Substitutions in a minibinder against a plasmid stabilization protein

The starting design is a 90-residue minibinder that sets several β-strands and loops against a plasmid stabilization protein from Verrucomicrobiota. All structures and outcomes here are computed, so experiments might show something different.

Target sequence: MTSSFQGSASVRVKFHRQVQADLDAILDKYDEVSPQLAAEFFDEFQSGLLKVAENPRFFHFDACGLRRCNFDRFPYHFLYDIRSDYARVWVIRHNRRDPAWGLKRF

Starting design: MKLRLVFSDARLGPPDEDDPANRTVEGFEMIVLRTDEGRIRPYAIDSVSVNDYDPDREVEAELVIRYDGRERTLSATAFGDRIVSAELVD

In silico complex, binder last:
Amino acid sequence: MTSSFQGSASVRVKFHRQVQADLDAILDKYDEVSPQLAAEFFDEFQSGLLKVAENPRFFHFDACGLRRCNFDRFPYHFLYDIRSDYARVWVIRHNRRDPAWGLKRF
Amino acid sequence: MKLRLVFSDARLGPPDEDDPANRTVEGFEMIVLRTDEGRIRPYAIDSVSVNDYDPDREVEAELVIRYDGRERTLSATAFGDRIVSAELVD
């Protein structure tokens, strides 16, 4: 019973159209090291997305006002917000990137 | 080039009222495919159709994605509301 409540409570995660390009560039970078490293990056992204879907309020706010999911083994994060019936991922960026980078999408 | 499914966040909508075998994908969804070289690449899904709906088995589907600046059609399979495999063969 509790698992069905959790499933019905999950929210849809949607992406800004430029997130595909963000992800593609990062995966291309790690592919140059090894395909396995790129796969591990993607696994962490999926894990973060699942946590957002199950509990969109799980992750803390970034200074920019969007919620922030940090990767564990990689120096990246993604930023998202909560809409009425879904969460939208706006950008995936490097931790050292200019904090304003990607915010014009919002 | 051969591309095989790694991940998709697509969910197939309910059967279309006018064509119950036809199903749509809601929103801008992403599909992630593995190449023969072992690389993982994300693509945007433009559309999905399922020609013969049956919730109890895998059924054929067509995916249209944007790939290398152009639209491409992938051969896919669906089970329930999920895409469970996809291939692109050039």

The binder's Val6, Phe7 and Val32 gather around Phe42 on a target helix, while its Met30 lies against target Phe15, Gln20 and Leu23. Binder Arg39 and Arg41 form salt bridges with helical aspartates, and binder Glu26 and Glu29 pair with target Arg12. Each variant is made from, and compared with, the best design so far, called the incumbent.

1. Met30Trp ranks far worse than the starting design. The methionine, on strand 4, fits against target Phe15, Gln20 and Leu23, whereas the tryptophan variant cannot be placed reliably. A rigid indole is probably too bulky for this space.

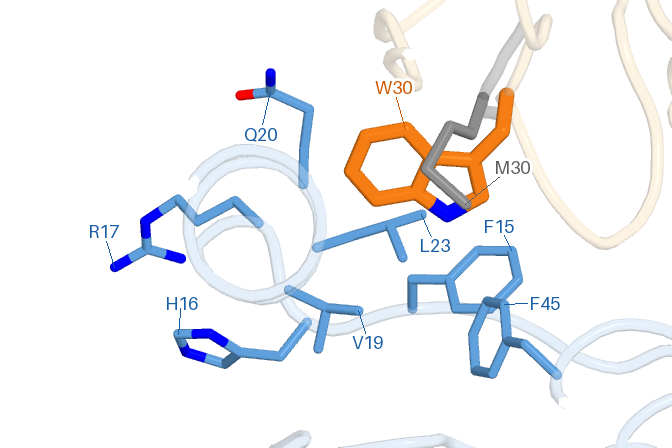
Met30Trp is laid onto the earlier pose near target Phe15, Gln20 and Leu23, with the old side chain gray, the new one orange and target residues blue. In every panel, a dashed line is a polar contact in that particular model; a bond that most other predictions lack is treated as absent in the text.

2. Met30Asp lowers predicted affinity. No dependable pose emerges, but putting a carboxylate beside target Phe15 and Leu23 would likely strip it of water without supplying a charged partner.

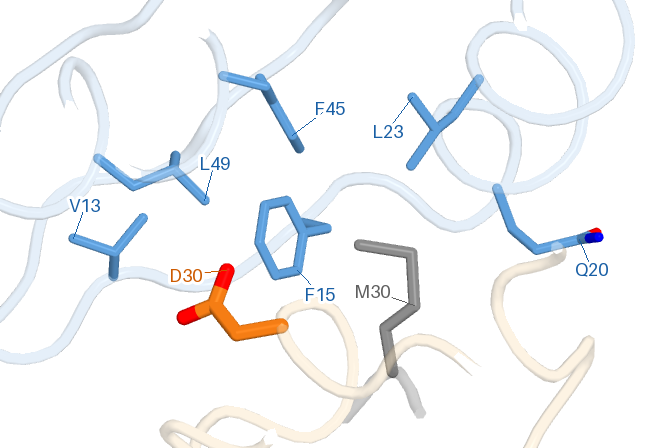
Met30Asp is laid onto the earlier pose near target Phe15, Leu23 and Phe45.

3. Met30Thr scores far below the incumbent. Its placement is uncertain, though short, β-branched threonine plausibly cannot reach the nonpolar target surface that methionine covers.

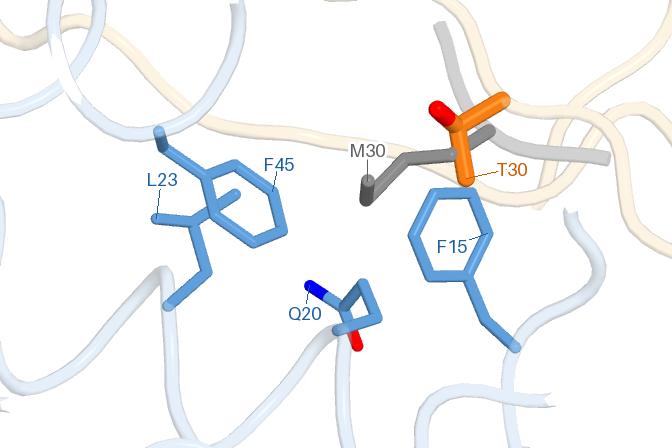
Met30Thr is laid onto the earlier pose near target Phe15, Gln20 and Leu23.

4. Arg39Lys is predicted to bind more weakly. This strand 5 arginine pairs with target Asp28 and rests against Asp31, while the lysine's contacts are unresolved. Since the charge is preserved, arginine's reach or broad guanidinium group may matter.

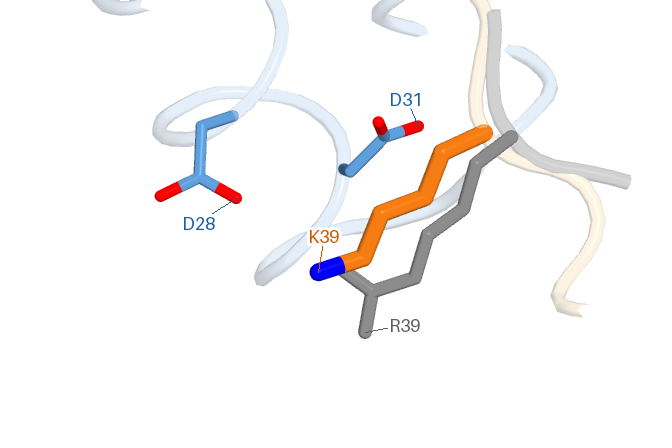
Arg39Lys is overlaid on the earlier pose beside target Asp28 and Asp31.

5. With Arg41Tyr, predicted binding is much weaker. The arginine, also on strand 5, bridges to target Asp24 and Asp28. The variant has no trustworthy pose, but a neutral ring cannot replace those salt bridges, which probably explains the drop.

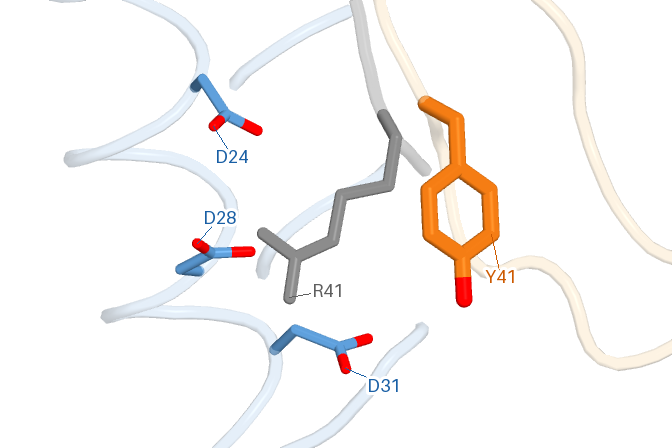
Arg41Tyr is shown with target Asp24, Asp28 and Asp31.

6. Glu29Asp ranks worse. The loop glutamate forms a salt bridge with target Arg12. Aspartate is one methylene shorter and may reach its partner less easily, though the variant's geometry is too uncertain to confirm this.

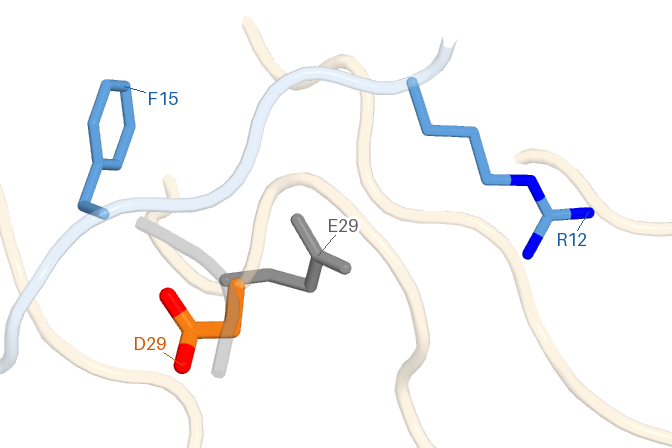
Glu29Asp appears with target Arg12 and Phe15.

7. Tyr43Phe scores below the incumbent. The strand 5 tyrosine only grazes target Gln20, and without its hydroxyl the binder has no settled placement. So faint a contact does not explain the loss.

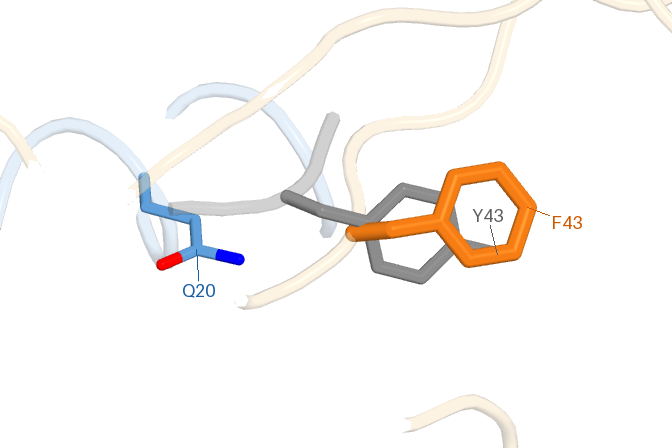
Tyr43Phe is shown beside target Gln20.

8. Predicted affinity is lower for Gly38Tyr. The glycine, on strand 5, hardly meets target Pro35, and the variant's pose is unclear. Glycine permits backbone angles that other residues resist, so the cost may lie in the binder's own fold.

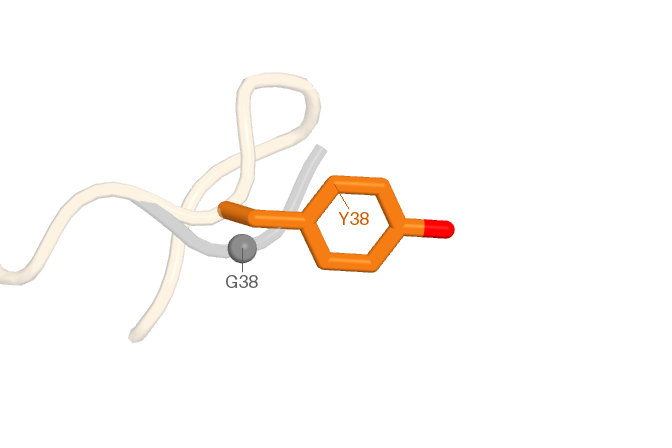
Gly38Tyr is laid onto the earlier pose, with no target residue close enough to draw.

9. Tyr43Gln ranks worse, leaving the starting design as the incumbent. The tyrosine's marginal contact with target Gln20 again offers little explanation, and the variant cannot be positioned with confidence. Since phenylalanine also loses ground, both ring and hydroxyl may be useful here.

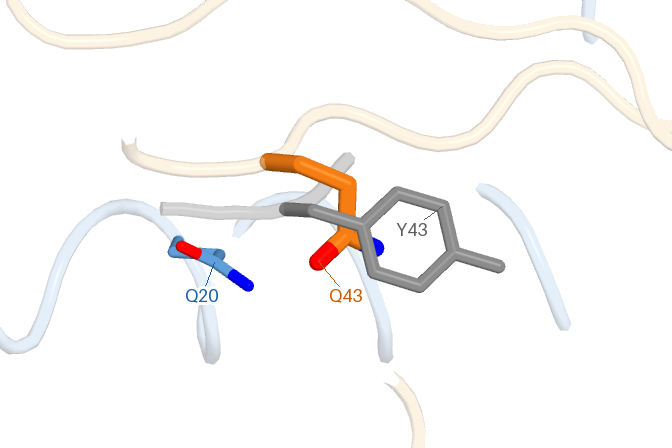
Tyr43Gln appears beside target Gln20.

10. Phe7Glu ranks far better and becomes the incumbent. The strand 1 phenylalanine lies against target Phe42 and Gln46, but the glutamate holds no steady contact, and the binder shifts. Binder Gly27 gains a backbone hydrogen bond to Val13 on the target's strand, and binder Phe28 meets target Gln46 and Leu49. Meanwhile, binder Val6 leaves target Phe42, and binder Met30 leaves target Gln20 and Leu23. The benefit seems to come from this new seating, which the bulky ring may have obstructed.

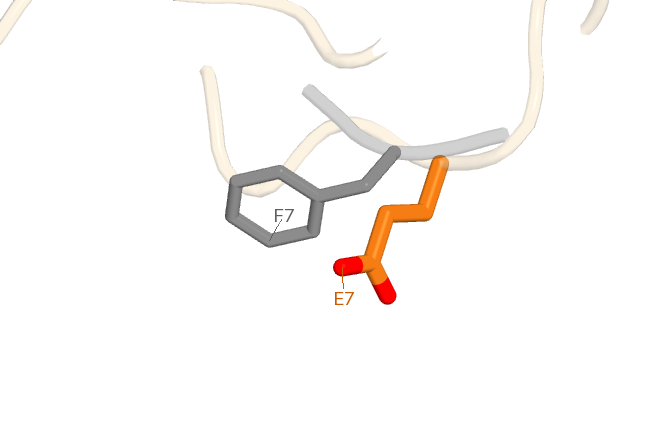
Phe7Glu is shown with the old binder laid onto the new pose and no target residue close enough to draw.

11. Arg41His is predicted to bind far more weakly than the new incumbent. In the shifted pose, the arginine lies along target Leu27 and Asp28 and pairs with Asp28 and Asp31. Histidine yields no reliable pose and, being shorter and mostly neutral, probably cannot serve this acidic patch.

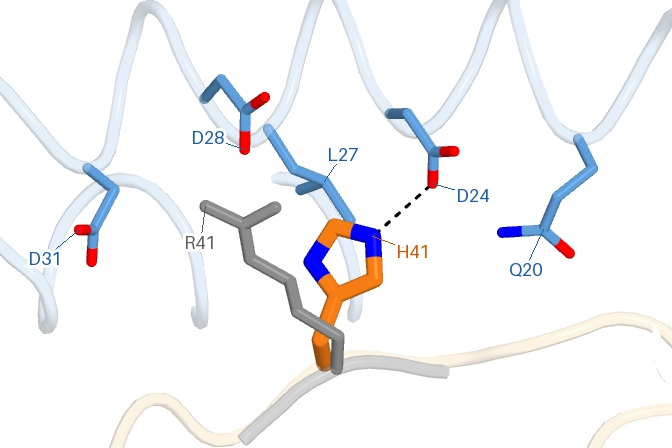
Arg41His is shown with target Leu27, Asp28 and Asp31.

12. Phe28Tyr leaves predicted affinity about the same and is not kept. Either ring at this loop position touches target Val13, Gln46 and Leu49. Tyrosine adds a hydrogen bond to target Gln46 but gives up Leu50, and binder Arg41 loses its packing against target Asp28. These changes may simply cancel.

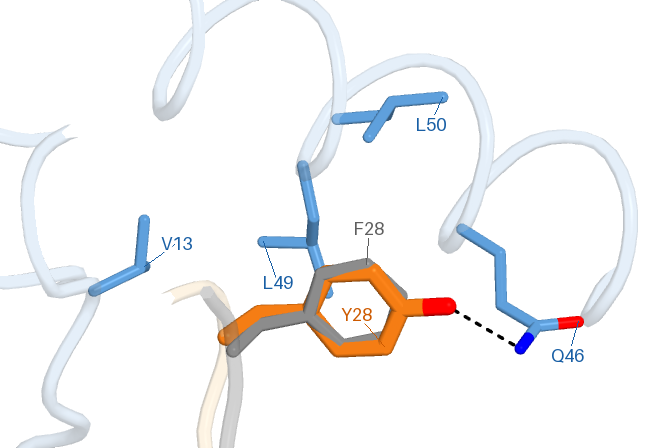
Phe28Tyr appears among target Val13, Gln46, Leu49 and Leu50.

13. Asp9Leu scores above the incumbent and is carried forward. The loop aspartate has no stable partner, whereas leucine rests against target Gln46, which binder Phe28 releases. Binder Glu29 gains a backbone hydrogen bond to target Val13 and contact with Lys14, and binder Val32 meets target Phe42. Trading an idle charge for nonpolar surface appears to help the wider interface settle.

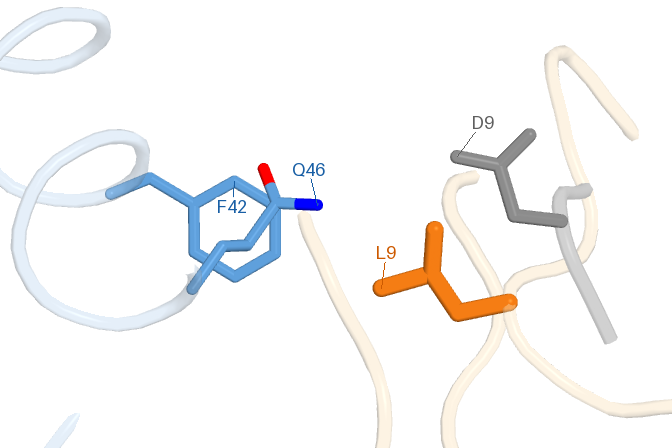
Asp9Leu is shown with target Phe42 and Gln46.

14. Met30Phe makes predicted binding much weaker. Methionine now nestles among target Phe15, Phe42 and Phe45, and the new ring exchanges Phe45 for Leu49. Binder Gly27 loses its hydrogen bond to target Val13, and binder Phe28 loses target Val13 and Leu49. The stiff ring seems to pry the neighboring loop away. All the replacements tried here suggest a need for methionine's slender, flexible, nonpolar chain.

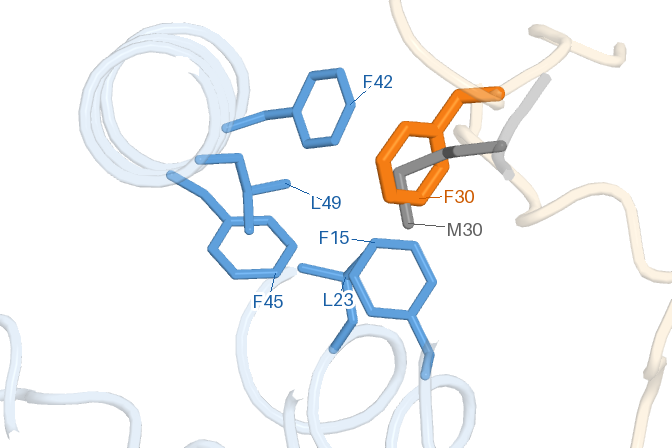
Met30Phe appears among target Phe15, Phe42, Phe45 and Leu49.

15. Phe28Val is predicted to bind more tightly and becomes the incumbent. Valine keeps target Val13 and Leu49, gives up Leu50 and Ala53, and adds Phe15, while binder Pro42 gains contact with target Leu23. Unlike the two aromatic residues, a compact side chain may let the loop sit more snugly against the target's strand.

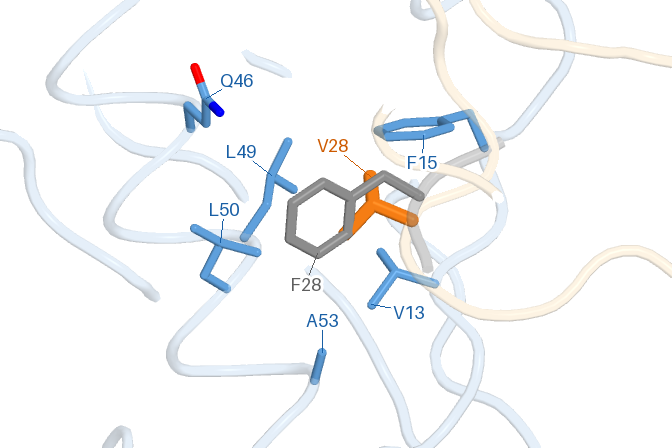
Phe28Val is shown with target Val13, Phe15, Leu49, Leu50 and Ala53.

16. Ala44Pro ranks far worse. The strand 5 alanine touches target Phe15 and hydrogen-bonds through its backbone to target Gln20. Proline touches both residues but loses the bond, probably because it has no backbone NH to donate. Its ring may also distort the strand.

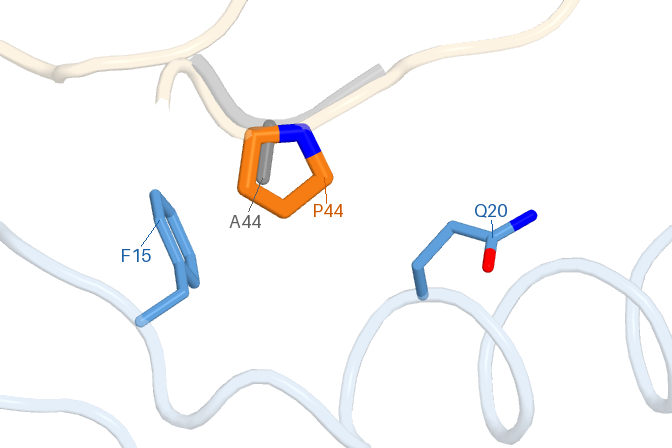
Ala44Pro appears beside target Phe15 and Gln20.

17. Leu9Tyr scores about level with the incumbent, so leucine stays. Tyrosine keeps the packing against target Gln46 and adds a hydrogen bond to it, while binder Met30 trades target Phe45 for Leu49. As at position 28, an extra bond to this glutamine brings no clear gain, perhaps because water satisfies it equally well.

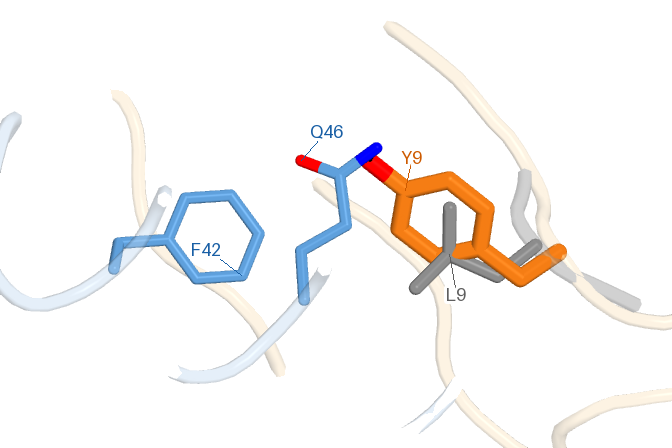
Leu9Tyr is shown with target Phe42 and Gln46.

18. Arg41Gly sharply lowers predicted affinity. Removing the side chain erases the contact with target Leu27 and the salt bridges to Asp28 and Asp31, and binder Arg39 stops packing against target Asp31. Together with the tyrosine and histidine variants, this points to a need for a long, positively charged residue.

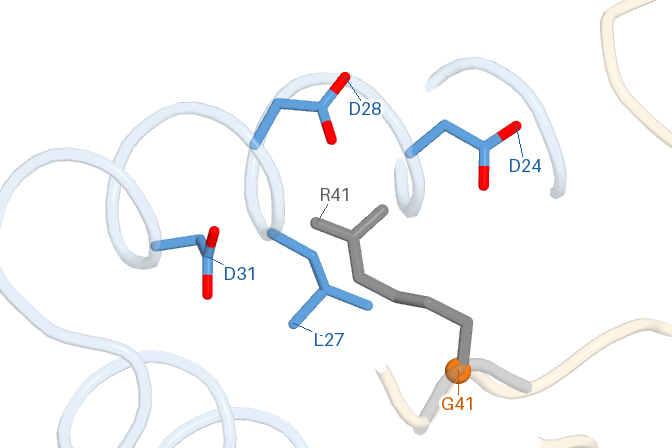
Arg41Gly appears with target Leu27, Asp28 and Asp31.

The best design overall is Phe7Glu + Asp9Leu + Phe28Val, which ranks far better than the start and has a confidently predicted interface.

Final design: MKLRLVESLARLGPPDEDDPANRTVEGVEMIVLRTDEGRIRPYAIDSVSVNDYDPDREVEAELVIRYDGRERTLSATAFGDRIVSAELVD

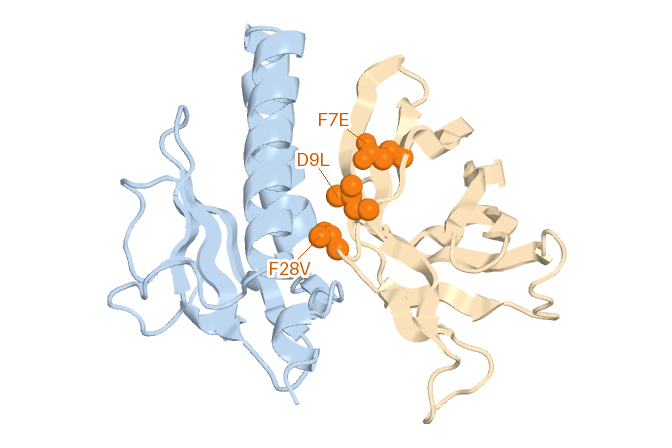
The whole final complex shows the target in pale blue and the binder in pale orange, with the Phe7Glu + Asp9Leu + Phe28Val side chains as orange spheres.

The predictions favor a binder that pairs its backbone with the target's strand and covers the adjoining hydrophobic surface. Binder Gly27 and Glu29 hydrogen-bond to the backbone of target Val13, and Glu29 also forms a salt bridge with target Lys14. Between them, compact valine is preferred to an aromatic ring at position 28, and flexible Met30 suits target Phe15, Phe42 and Phe45. Near target Gln46, binder position 9 accepts leucine or tyrosine, and position 7 does better with glutamate, which hydrogen-bonds to that glutamine in the final model.

Along strand 5, the predictions favor arginines at 39 and 41 facing target Asp28 and Asp31, tyrosine at 43, and backbone hydrogen bonds from binder Pro42 and Ala44 to target Gln20. They argue against phenylalanine at 7, aspartate at 9, aromatic or short polar residues at 30, shortening Glu29, tyrosine at 38, replacing either arginine, and proline at 44.